Substitutions in a minibinder against ribosome-binding factor A

The target was bacterial ribosome-binding factor A, with the sequence: MVTGGGKRATRVAELLREQIALILLHKSHDPRLKGLTVTGVEMSPDLKQARVFYLLREGADGEQVRTALKKALGFIKQELAREHLLRVMPEFFFLPDTGLDKAARLEELLHSLEVPESEKEPKG

The starting design was a 66-residue minibinder: SNPSMANMSEEEASEYYHRRRYAAYIRMRIRQTRALINSGKYSERTVANYKLKLRVLLAALREAEQ

Every structure and binding outcome described here came from computation, and none from measurement.

The first design carried H18→S, in the binder's first helix, and predicted binding was much stronger. The histidine had rested against target F53 and G99 and formed a hydrogen bond with D97. Serine instead lay against target T98, hydrogen bonding to both its side chain and its backbone. Nearby, binder S14 gained a hydrogen bond to the backbone of target P96, and binder Y17 reached D97. A small hydroxyl side chain probably let the helix settle against this stretch of the target and pair with its exposed polar groups. S18 was carried forward.

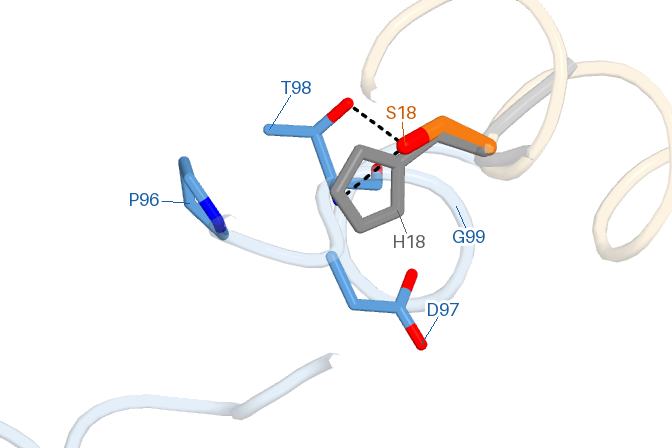
H18→S beside target P96, D97, T98 and G99, with the old binder overlaid on the new pose, the old side chain in gray, the new one in orange and target residues in blue. The close-ups each come from a single predicted structure, whose polar contacts are dashed; the description keeps to bonds found in a majority of the models.

With S18→L at the same position, predicted affinity fell. Leucine leaned against target F53 and D97, but its hydrocarbon side chain could not keep the hydrogen bonds to T98. The bond from binder S14 to target P96 also disappeared. Both histidine and leucine had reached F53 and both fared worse than serine, which suggested that a close polar fit at T98 was worth more than added bulk. Serine stayed.

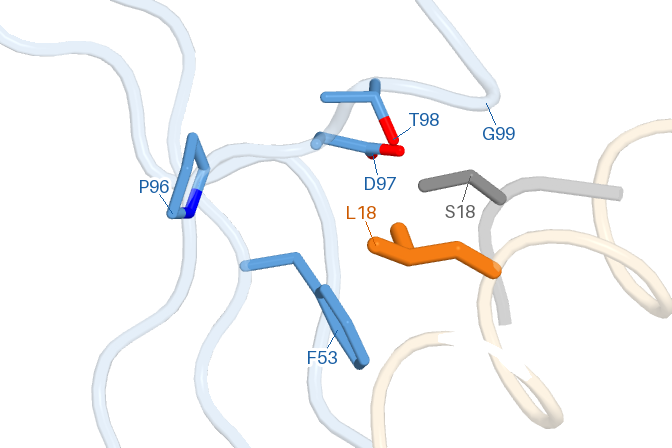
S18→L with target F53 and P96 through G99.

The substitution Y17→V, one residue earlier in the helix, weakened predicted binding. Tyrosine had spanned target E42 and F53, both on strands, and D97 in a loop. Valine kept the first two contacts but lost D97. The short, branched side chain probably covered this broad surface less well than an aromatic ring, and the best design so far kept Y17.

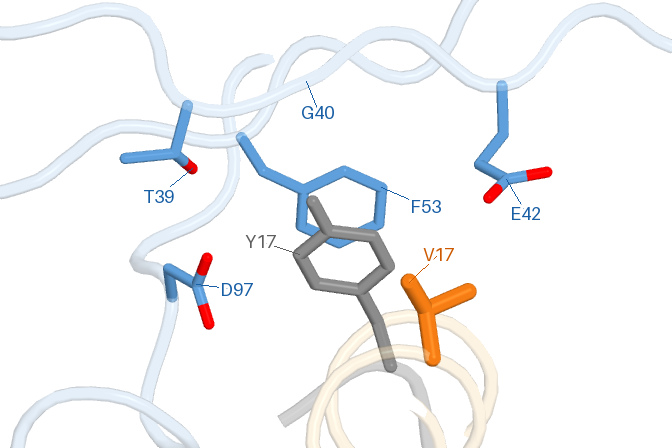
Y17→V with target T39, G40, E42, F53 and D97.

Predicted binding was essentially unchanged by E10→L, near the start of the first helix. Glutamate and leucine both touched target L95, while binder Y17 traded its contacts with target E42 and D97 for one with R51. Leucine might seem the natural partner for another leucine, but greater hydrophobicity brought no evident benefit here, and the substitution was not kept.

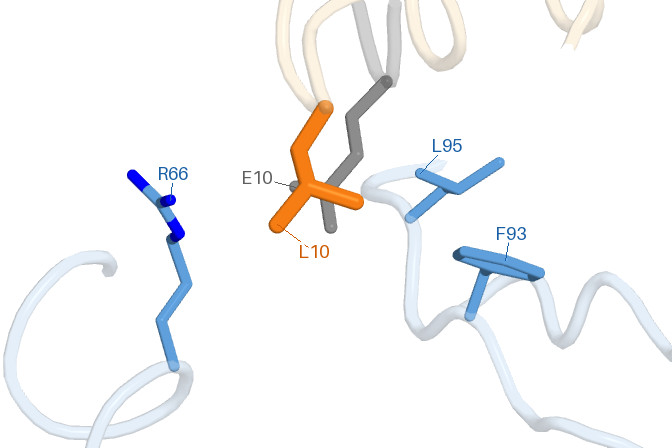
E10→L with target R66, F93 and L95.

In the binder's second helix, L57→M had a positive predicted effect. Both side chains lay against L110 on a target helix. With methionine, binder V56 gained a contact with target L113 and binder K53 one with E114, although binder Y42 lost touch with target P122. The longer, more flexible side chain may have let the helices fit together more closely, though its own contacts did not show why it was preferred. M57 joined S18 in the best design so far.

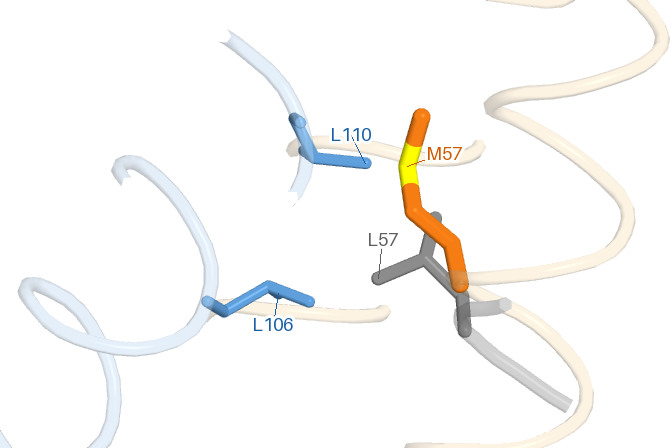
L57→M with target L106 and L110.

The design with R29→L, farther along the first helix, showed a large fall in predicted affinity. Arginine had lain against target E107 and formed a salt bridge with it. Leucine only grazed target L106 and L110 and offered no charge to E107. Distant contacts changed as well, with binder M5 leaving target E42 and R51 for F93. The likeliest cause of the fall was the exchange of a charge pair for little hydrophobic contact. The substitution was set aside.

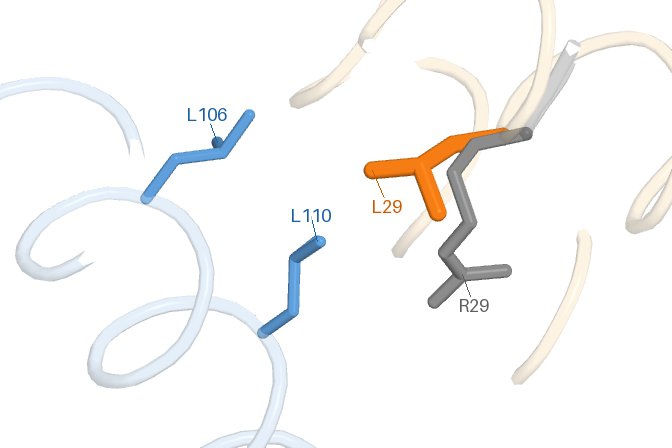
R29→L with target L106 and L110, the old binder overlaid on the new pose.

Predicted binding was weaker with Y22→F, which removed only a hydroxyl group from the middle of the first helix. Phenylalanine met the same target helix residues as tyrosine: K102, A103 and L106. Elsewhere, binder Y17 lost a hydrogen bond to the backbone of target T39. The hydroxyl may have helped position the helix indirectly, but the contacts at position 22 did not explain the result. Tyrosine was retained.

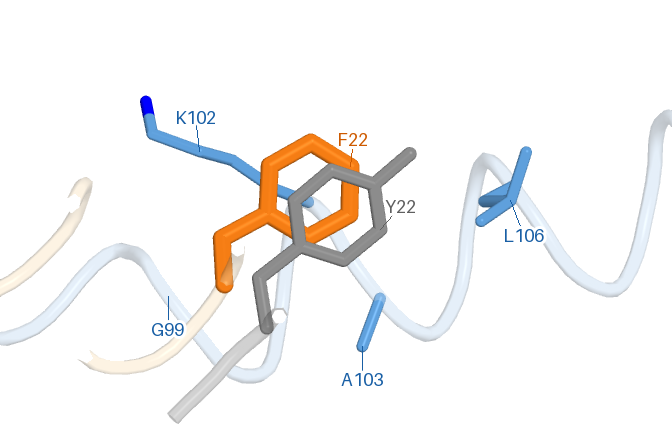
Y22→F with target G99, K102, A103 and L106.

The substitution P3→S, in the binder's N-terminal loop, left predicted affinity about where it had been. Neither residue made a lasting contact with the target, so any extra backbone freedom from losing the proline apparently mattered little. P3 remained.

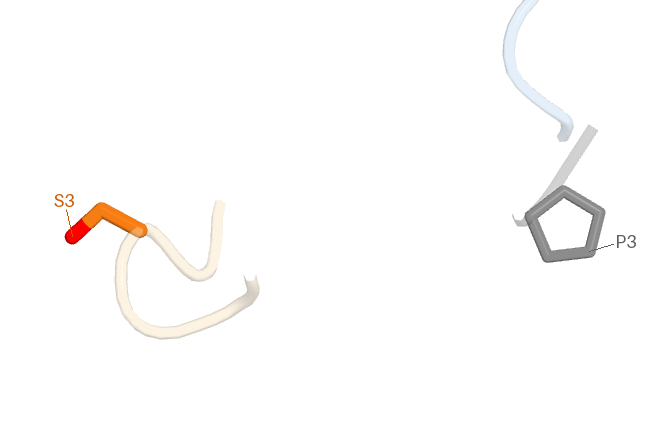
P3→S, with the old binder overlaid on the new pose and no target residue near enough to draw.

In the same loop, M8→I had a neutral predicted effect. Methionine and isoleucine each merely brushed target R51. With so little contact, the shape of the hydrophobic side chain probably had little to act on, and M8 was left in place.

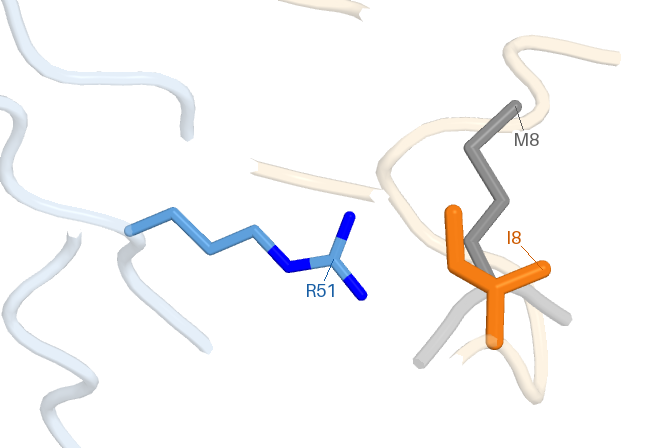
M8→I with target R51.

With T46→A, in the second helix, predicted binding was neither clearly stronger nor weaker. Threonine had made glancing contact with target K120 and E121, and alanine was similarly marginal beside E119. Binder Y17 gained a hydrogen bond to the backbone of target G40, without evident benefit. Position 46 appeared to lie at the edge of the interface, and the threonine was kept.

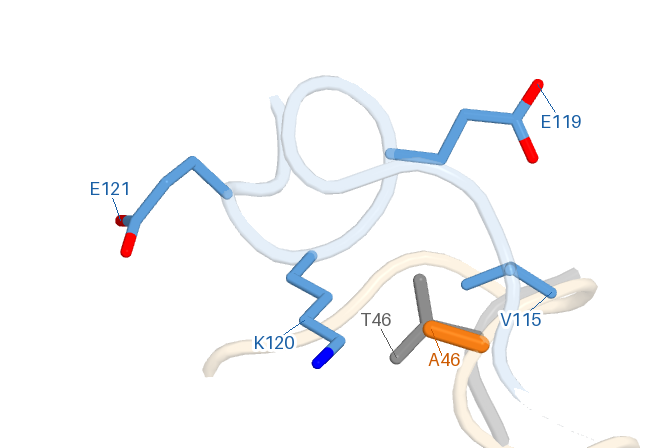
T46→A with target V115, E119, K120 and E121.

The substitution Y17→K made predicted binding much weaker. In the best design so far, this tyrosine hydrogen bonded to the backbone of target T39 and covered E42, F53 and D97. Lysine formed a salt bridge with E42 but brought its positive charge close to target R51. The binder shifted on the target, and binder M5 lost its hold on E42 and R51. The new salt bridge apparently could not make up for the missing ring and the likely repulsion, and Y17 stayed.

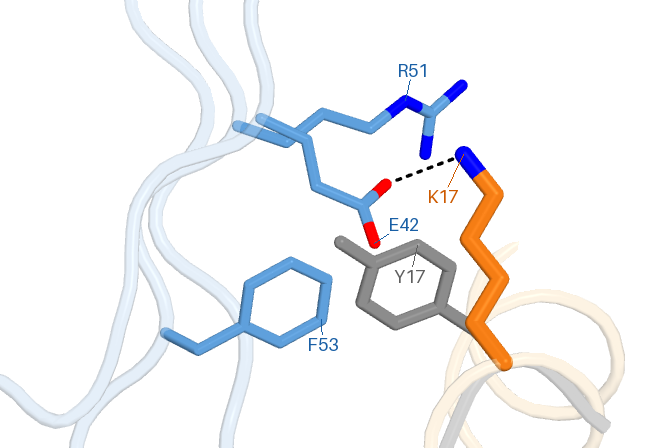
Y17→K with target E42, R51 and F53, the old binder overlaid on the new pose.

The next design combined E10→Q and R29→K, and predicted affinity rose. Where glutamate had touched only target L95, glutamine also reached F93 and hydrogen bonded to R51. Lysine at position 29 preserved the salt bridge to target E107, though with less surface contact than arginine. The backbone of binder M8 gained a hydrogen bond to target R51, and binder Y17 gained one to the backbone of G40. The new contacts pointed toward glutamine, but this design alone could not divide the credit. Both substitutions entered the best design so far.

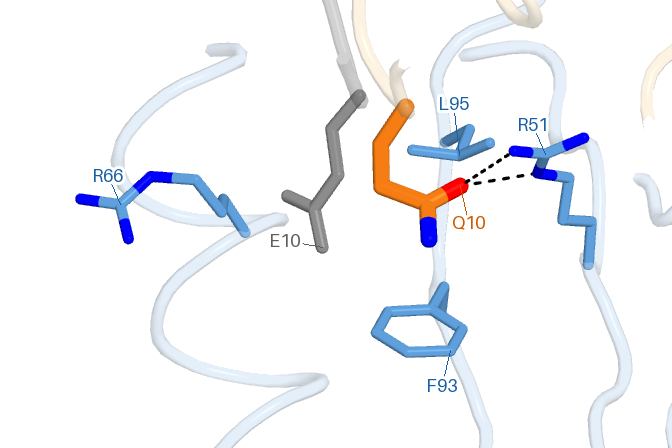
E10→Q with target R51, R66, F93 and L95.

Predicted affinity held roughly steady with R20→K, in the first helix. Arginine had formed a salt bridge with target E42, whereas the shorter lysine scarcely reached it. This bridge therefore seemed to contribute little, in contrast to what R29→L had suggested for the one at E107. R20 was retained.

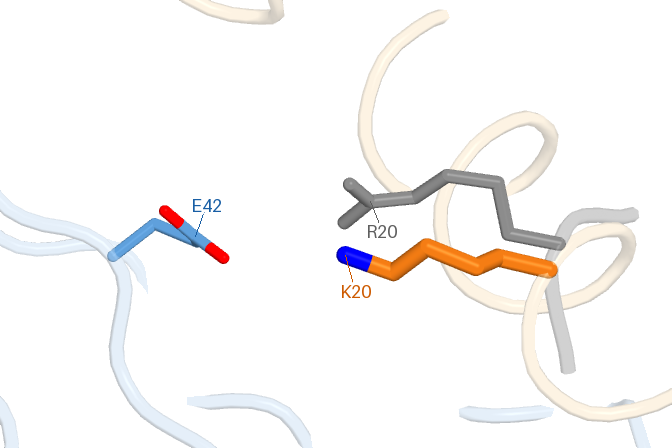
R20→K with target E42.

The predicted effect of Y22→A was strongly negative. Tyrosine had covered target K102, A103 and L106, and with alanine the binder could no longer be placed reliably on the target, so no new contacts could be assigned. A methyl group presumably left too much of this helical surface uncovered. Together with the smaller loss for phenylalanine, this suggested that the ring provided most of the support. Y22 stayed.

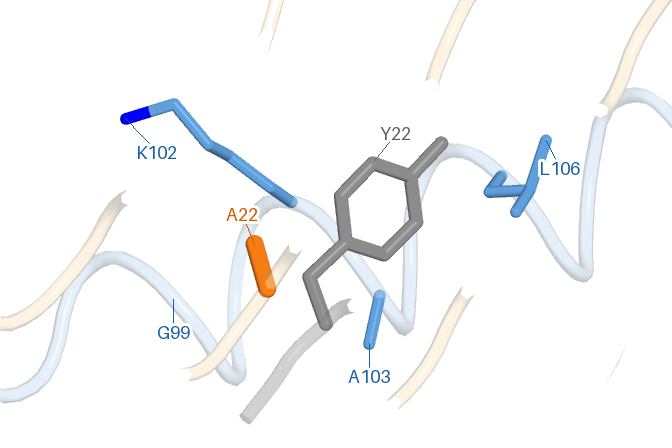
Y22→A with target G99, K102, A103 and L106.

The substitution Q10→E, which restored the original glutamate while keeping K29, lowered predicted affinity. The side chain lost its hydrogen bond to target R51 and its contact with F93, leaving only L95. Glutamate might have been expected to pair with R51, but no such salt bridge appeared. This comparison isolated a benefit from glutamine, which was kept. Since leucine had earlier done no better than glutamate, the benefit probably came from the amide's particular contacts rather than simply from removing a charge.

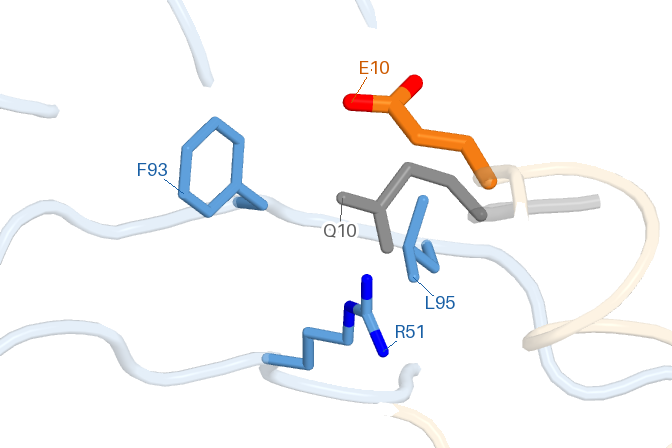
Q10→E with target R51, F93 and L95.

When Y17→V was made in the best design so far, which now included Q10, K29 and M57, predicted binding was much weaker. Here tyrosine hydrogen bonded to the side chain of target T39 and the backbones of T39 and G40, and lay against F53 and D97. Valine touched only E42 and F53, and the backbone hydrogen bond from binder M8 to target R51 was lost too. The penalty was larger than for the earlier Y17→V, plausibly because the tyrosine now had hydrogen bonds to lose. Y17 was kept.

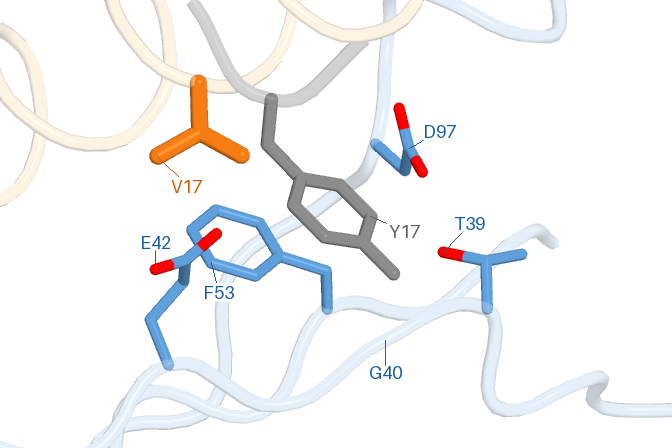
Y17→V with target T39, G40, E42, F53 and D97.

The best design overall carried E10→Q, H18→S, R29→K and L57→M. It had a confidently modelled interface and much stronger predicted binding than the starting design.

Its sequence was: SNPSMANMSQEEASEYYSRRRYAAYIRMKIRQTRALINSGKYSERTVANYKLKLRVMLAALREAEQ

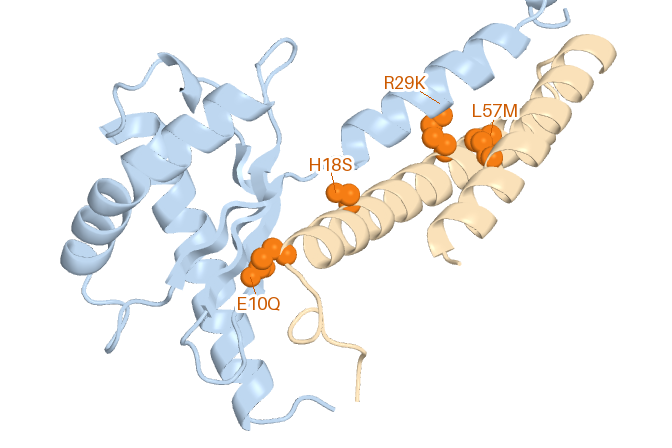
The whole final complex, with the target in pale blue, the binder in pale orange and the side chains that differ from the start as orange spheres.

Against this target, the predictions favored two tyrosines on the binder's first helix: Y17, covering target F53 and D97 while hydrogen bonding to T39 and G40, and Y22, lying on target K102, A103 and L106. Around them they favored a small hydroxyl side chain at binder position 18 for target T98, a glutamine at 10 for target R51, F93 and L95, and a positive charge at 29 for target E107. On the second helix, methionine was preferred to leucine at 57, where it joined binder L52, K53 and V56, all left unvaried, against target L109, L110 and L113. Binder positions 3, 8, 20 and 46 tolerated the substitutions tried. The changes to avoid, by these predictions, were shrinking either tyrosine or removing its hydroxyl, placing lysine at 17 near target R51, putting a bulky side chain at 18, returning to glutamate at 10, and giving up the charge at 29.